# Side-chain swaps in a minibinder for a winged helix-turn-helix regulator

The target, a winged helix-turn-helix transcriptional regulator from Nitrospirota: MLLGRRGTMRRVSLTPQQCAKMLRLIGDNTRFRIVQTLLSREQCVGDLVRIVKTSQPHVSHHLRVLREAGLVQGIREGQRIWYRLAPAVQEHLTGTKGEALDFGCCKISFSRTALVAKS

The starting minibinder, 69 residues long: NDDDFDYFAEKGADMIDKLHKKLSKEELIEKFKEMFEEFVKKNGLNLSDKEKAEFAKDWVEGYLEAMKQ

Predicted complex (target, then binder):
Amino acid sequence: MLLGRRGTMRRVSLTPQQCAKMLRLIGDNTRFRIVQTLLSREQCVGDLVRIVKTSQPHVSHHLRVLREAGLVQGIREGQRIWYRLAPAVQEHLTGTKGEALDFGCCKISFSRTALVAKS
Amino acid sequence: NDDDFDYFAEKGADMIDKLHKKLSKEELIEKFKEMFEEFVKKNGLNLSDKEKAEFAKDWVEGYLEAMKQ
């Protein structure tokens, strides 16, 4: 369908409603870890299964959710499918080593030294 | 081989996404098994019917479980 997708996420901040949807999307443990892995390089499904340490059908489902939401794209290269962050999402990468996504209304850090903050 | 499996798995996932509200789990497993049998033939794999059925059951059940989260 040619009209169904906004073609790009611009560097302009998302609305609070859009940020809520983004947080729900990435708030799943498996999807969080997939996105974290893709921040540094593209991966095939087999590599994601090994890195994220869950089953193939779980990874396949969550990749599909991420792709349909526009966060991830799959590129077929010969007999291999490579998954990466969609280019529009890459425009929101921030931090010294690209370890976070900043959408204005929310910023999601994928640092491995995550600390649980109590309010 | 892993790459060909990735493409097959994507097709299987698409089938489940489209049909899981129309078909029972058992019907989904049977359709997935049929798709897997085609993959097995195309790739010259030597798997028994029991092995193919077990794979399809495990894959579909795992996928449906993932959808619940």

The site spans target helices (including V45, G46, Q56, P57, H58, S60, H61 and R64), strands (R76, R80, I81 and Y83) and loops (including S55 and Q79). It offers positive charges, hydrogen-bonding groups and small nonpolar patches, which the binder meets with its helices 1 and 3. All structures and binding outcomes here are computed, not measured.

## 1. Positions 4, 9 and 62

The first variant swaps D to E at position 4, A to G at position 9 and G to E at position 62. Predicted binding is stronger, and all three swaps carry forward. Binder E62 lies against target P57 and H58 and hydrogen-bonds to S55 and H58, where glycine hardly made contact. The longer E4 reaches target Q79, while G9 only grazes Q56. The new hydrogen bonds plausibly help, though no swap is tested alone.

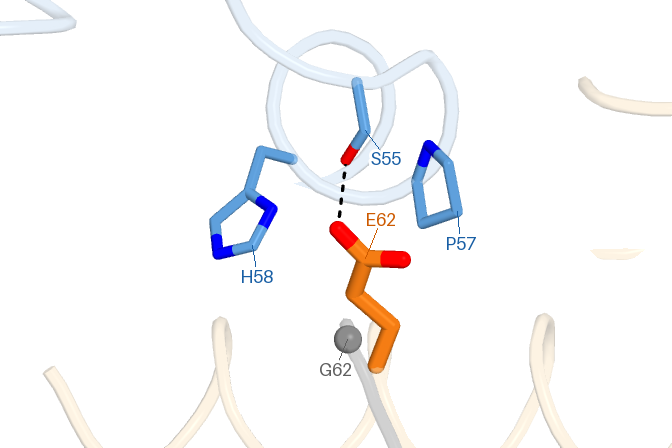
G to E at position 62 beside target S55, P57 and H58, with the old side chain gray, the new one orange and target residues blue. Throughout, dashed lines are the polar contacts of just the one model drawn; some don't hold up in repeat predictions, and the text doesn't count them.

## 2. Positions 6, 7 and 9

Swapping D to Y at position 6, Y to L at position 7 and G to Q at position 9 makes the binder far less likely to bind, by the model. No reliable pose emerges. In the best design so far, D6 hydrogen-bonds to the backbone of target G46, Y7 hydrogen-bonds to target R76, and G9 sits near target Q56. Any of these helix 1 changes could be responsible.

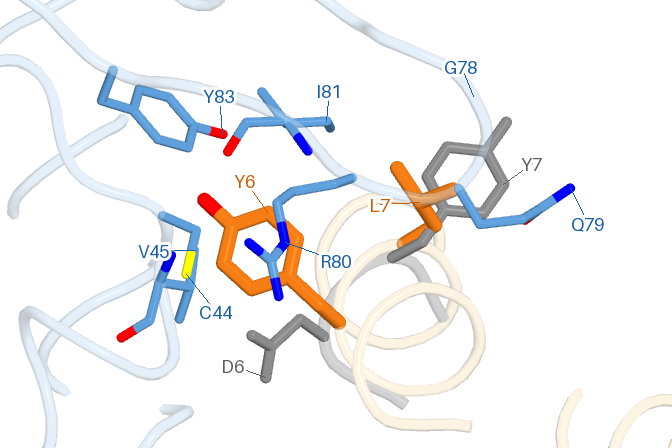
D to Y at position 6 and Y to L at position 7, overlaid on the earlier pose near target V45, Q79, R80 and I81.

## 3. Positions 10, 66 and 67

This variant has E to L at position 10, A to S at position 66 and M to K at position 67. Predicted binding is much weaker, and the model cannot place the binder with confidence. Leucine cannot reproduce E10's salt bridge to target R64 or its hydrogen bonds to S60 and Y83. Binder A66 and M67 both rested on target H61, so making them polar may add to the loss.

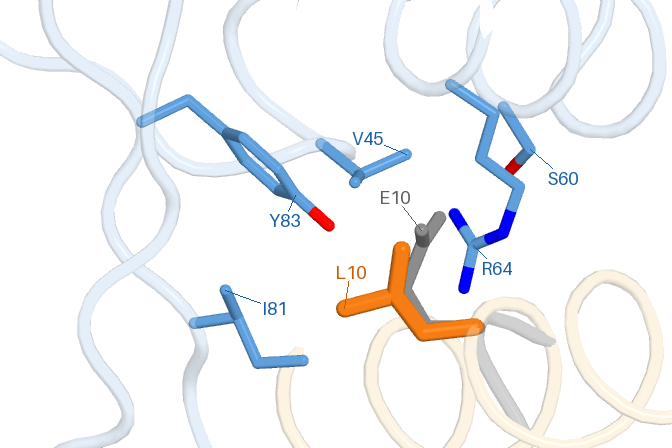
E to L at position 10, overlaid on the earlier pose among target V45, S60, R64, I81 and Y83.

## 4. Positions 63 and 67

Y to S at position 63 and M to T at position 67 are predicted to diminish binding sharply. Binder Y63 covered target P57, S60 and H61, with M67 also against H61. Neither shorter replacement keeps a lasting contact, and the binder docks differently. Helix 3 probably needs more bulk to reach this surface.

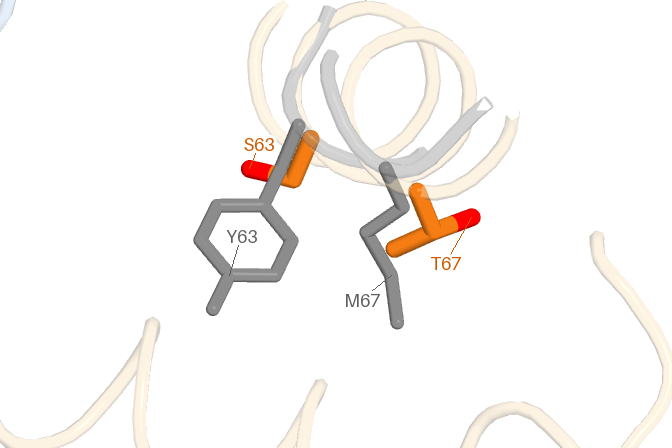
Y to S at position 63 and M to T at position 67, with the old binder overlaid on the new pose.

## 5. Positions 63 and 66

With Y to V at position 63 and A to P at position 66, predicted binding falls steeply. No dependable pose is found. Valine is nonpolar but lacks the ring that spanned target P57 to H61. Proline tends to disrupt helices, and here it replaces an alanine whose backbone hydrogen-bonded to target H61.

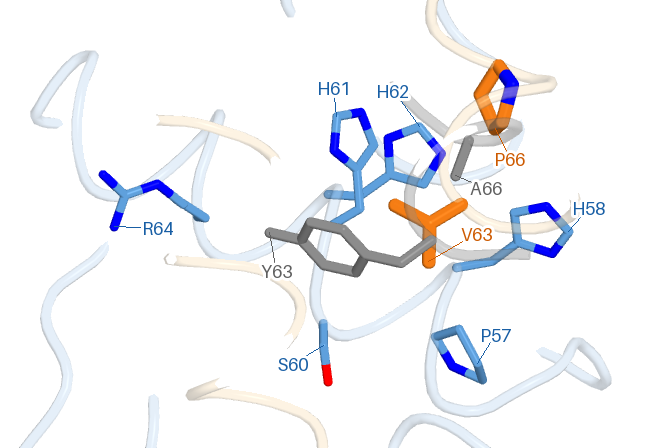
Y to V at position 63 and A to P at position 66, near target P57, H58, S60 and H61.

## 6. Positions 10 and 59

Next come E to K at position 10 and W to H at position 59. The variant is much less likely to bind, by the model, and its placement is uncertain. Lysine would bring a positive charge to where E10 paired with target R64. Histidine offers less nonpolar surface than W59 laid against target Q56 and P57. Either could be costly.

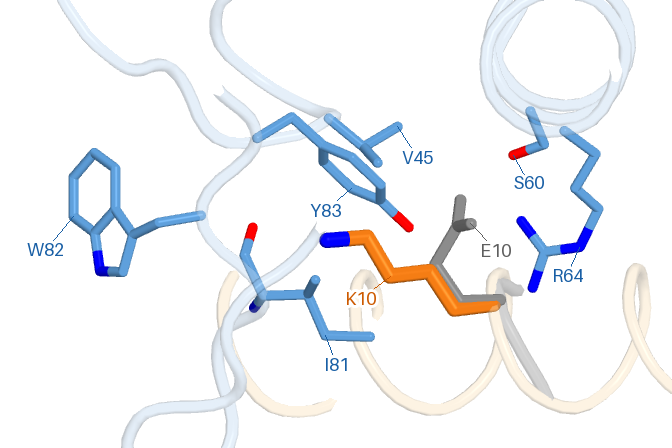
E to K at position 10, overlaid on the earlier pose near target S60, R64, I81 and Y83.

## 7. Positions 42 and 58

K to E at position 42 and D to Q at position 58 are predicted to boost binding, and both are kept. Neither binder position touches the target consistently, before or after. Elsewhere, binder D3 gains a salt bridge to target R50 but approaches the like-charged D47, and E10 loses its hydrogen bond to target S60. The contacts do not readily explain the gain.

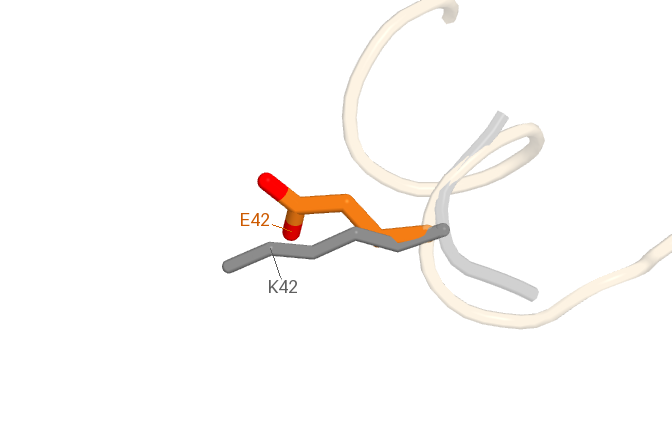
K to E at position 42, with no target residue close enough to draw.

## 8. Positions 4 and 43

Swapping E to D at position 4 and N to Q at position 43 leaves predicted binding about the same. D4 forms a salt bridge with target R80, whereas E4 now only brushes Q79. Binder position 43 skims Q79 with either amide. An added salt bridge need not bring a net gain, and the best design so far stands.

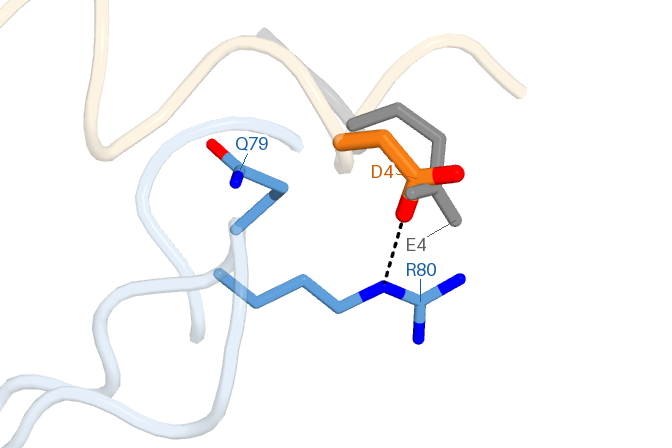
E to D at position 4, beside target Q79 and R80.

## 9. Positions 6, 14 and 59

This variant carries D to M at position 6, D to Y at position 14 and W to M at position 59. Predicted binding is far weaker, with no trustworthy pose. Methionine cannot replace D6's hydrogen bonds to the backbone of target V45, G46 and I81. Tyrosine lacks the charge that paired D14 with target R64, and the ring against target Q56 and P57 is gone too.

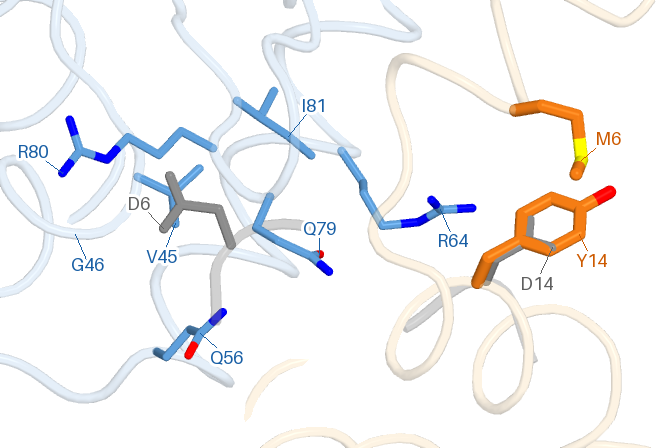
D to M at position 6 and D to Y at position 14, overlaid on the earlier pose near target V45, G46, R64 and I81.

## 10. Positions 6, 17 and 59

The swaps are D to A at position 6, D to A at position 17 and W to M at position 59. Together they are predicted to diminish binding greatly. Binder A6 gives up the aspartate's contacts, making only a backbone hydrogen bond to target Q56. A17 touches target R64 without a salt bridge, and M59 keeps target P57 but loses Q56. The smaller side chains seem to return too little for what they remove.

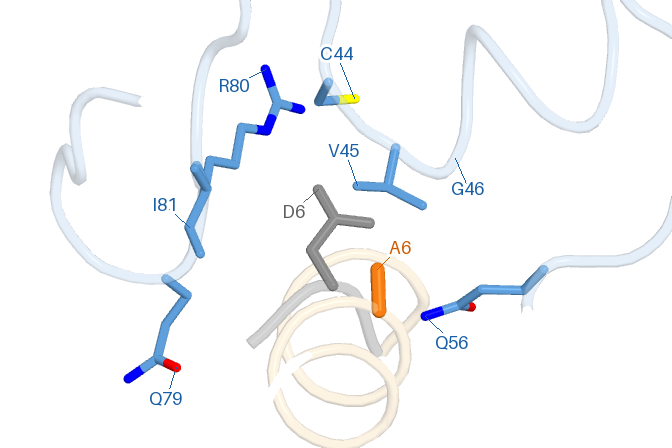
D to A at position 6, near target V45, G46, Q56, R80 and I81.

## 11. Positions 9 and 17

After G to D at position 9 and D to N at position 17, the binder is far less likely to bind, by the model. D9 gains a hydrogen bond to target Q56, but binder F5 loses its backbone bond to that residue, and D6 loses its bonds to target V45 and G46. N17 still touches target R64 but cannot form a salt bridge. Crowding at position 9, the lost charge or both may be responsible.

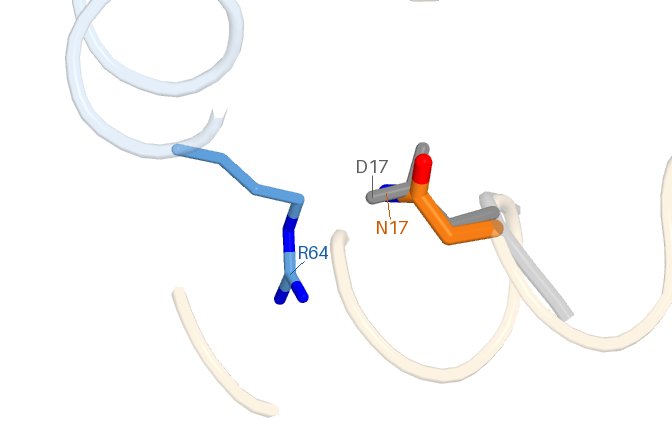
D to N at position 17, beside target R64.

## 12. Positions 6 and 7

D to Y at position 6 and Y to L at position 7 make predicted binding stronger, and both join the best design so far. Y6 trades the aspartate's hydrogen bonds for ring contact with target G46, V49 and Q56, and its backbone bonds to Q56. L7 loses the tyrosine's hydrogen bonds but still fits against target R76, Q79 and I81. Better nonpolar packing may outweigh the polar losses.

Variant 2 contained this same pair, which casts suspicion on its glutamine at position 9, although binder positions 42 and 58 have also changed since.

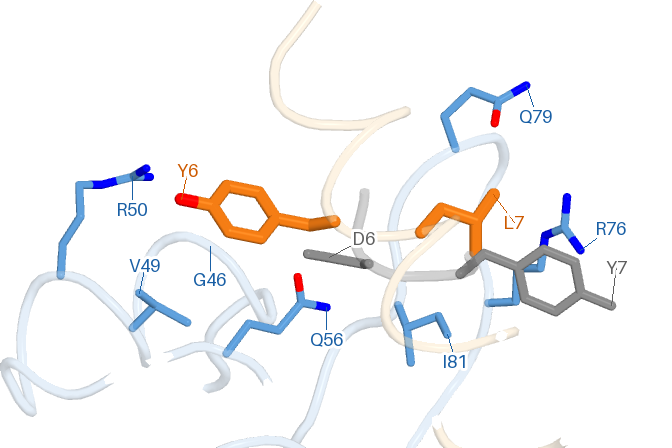
D to Y at position 6 and Y to L at position 7, among target G46, V49, Q56, R76, Q79 and I81.

## 13. Positions 2 and 9

Swapping D to V at position 2 and G to R at position 9 weakens predicted binding markedly. Binder position 2 makes no stable contact either way. R9 hydrogen-bonds to target Q56, but the pose shifts: binder Y6 leaves target V49, and D3 loses its salt bridge to target R80. Like the Q and D variants at position 9, this suggests little room beside Q56.

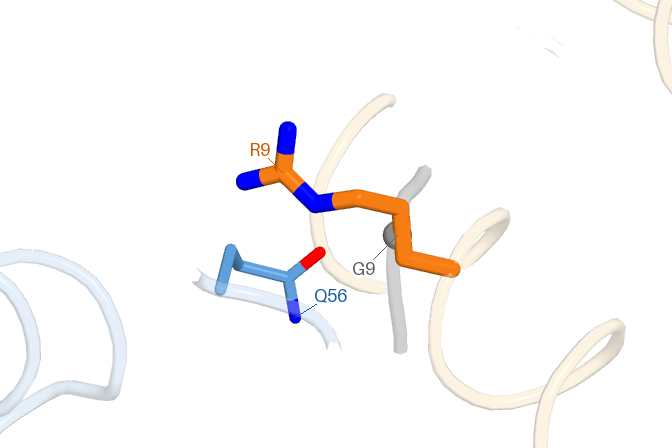
G to R at position 9, beside target Q56.

## 14. Positions 2 and 10

With D to E at position 2 and E to Q at position 10, the variant is less likely to bind, by the model. Binder E2 gains a salt bridge to target R50. Q10 keeps the contacts with target V45, I81, S60 and Y83 but loses those with Q56 and R64, and binder D14 also loses its R64 salt bridge. Glutamine preserves the shape, so the missing charge is the likely cost.

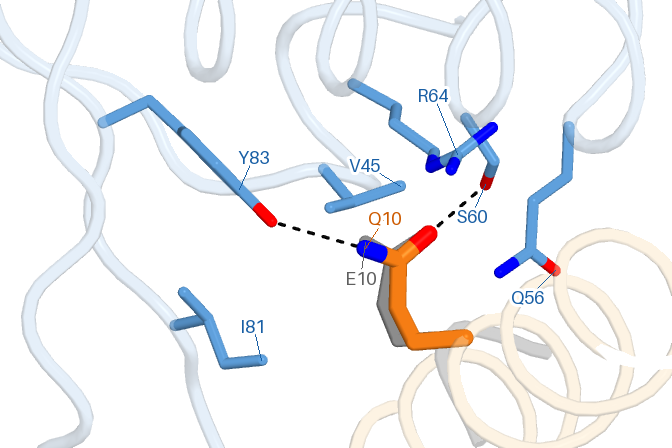
E to Q at position 10, among target V45, Q56, S60, R64, I81 and Y83.

## 15. Positions 59, 63 and 66

W to F at position 59, Y to H at position 63 and A to S at position 66 are predicted to diminish binding substantially. The binder adopts another pose. F59 meets target H61 and R64 instead of Q56 and P57, H63 only grazes R64, and S66 has no lasting contact. Even with rings retained, helix 3 appears to lose its fit.

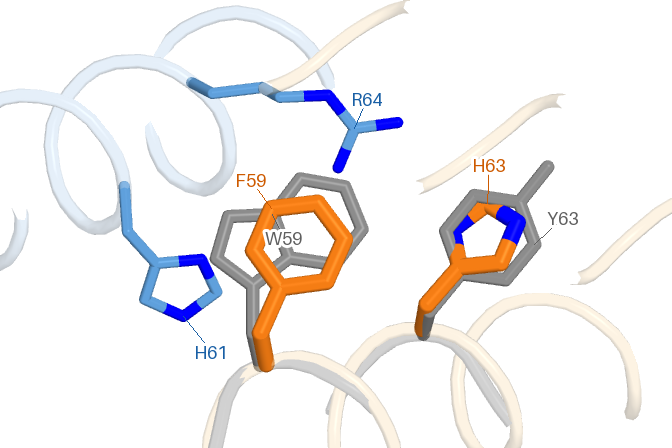
W to F at position 59 and Y to H at position 63 near target H61 and R64, with the old binder overlaid on the new pose.

## 16. Positions 4, 10 and 62

This variant swaps E to L at position 4, E to K at position 10 and E to D at position 62. Predicted binding is much weaker. K10 still touches target I81, but loses the glutamate's hydrogen bonds and salt bridge and sits near the positive target R67. D62 touches target P57 and H58 without bonding to S55, while L4 retains target Q79. The charge reversal is the most plausible cause, though it is not isolated.

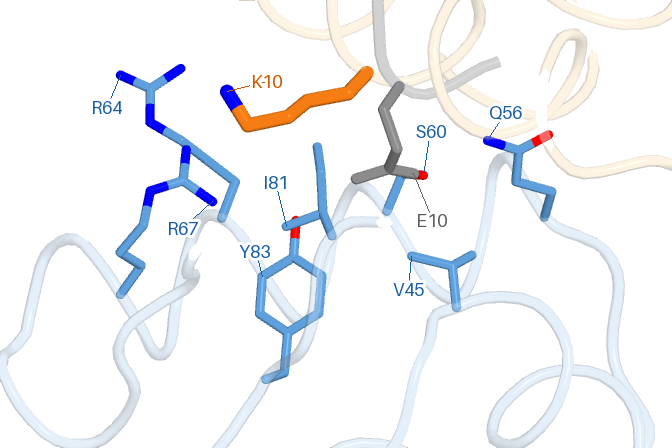
E to K at position 10, near target S60, R64, R67, I81 and Y83.

## What this target wants from a binder

The best design overall is variant 12, which retains the swaps from variants 1 and 7 and is far more likely to bind than the start, by the model: NDDEFYLFGEKGADMIDKLHKKLSKEELIEKFKEMFEEFVKENGLNLSDKEKAEFAKQWVEEYLEAMKQ

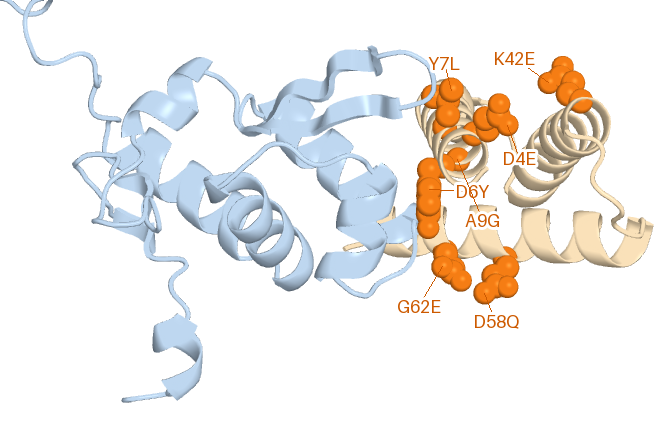
The final complex, with the target pale blue, the binder pale orange and side chains that differ from the start as orange spheres.

On helix 1, the predictions favor acids at binder positions 10, 14 and 17 around target R64, with E10 also hydrogen-bonding to target Q56, S60 and Y83. They favor the pairing of Y6, against target G46 and V49, with L7, against target R76, Q79 and I81. Glycine suits binder position 9, and either acid serves at position 4.

On helix 3, they favor large aromatics, W59 and Y63, over target P57, with E62 reaching target S55 and the nonpolar A66 and M67 against target H61.

The predictions disfavor removing or reversing the charge at binder position 10, placing Q, D or R at position 9, and shrinking the helix 3 aromatics. A new hydrogen bond or salt bridge seems to offer little when it comes at the cost of established contacts. Because every variant combines swaps, these single-position preferences remain inferences.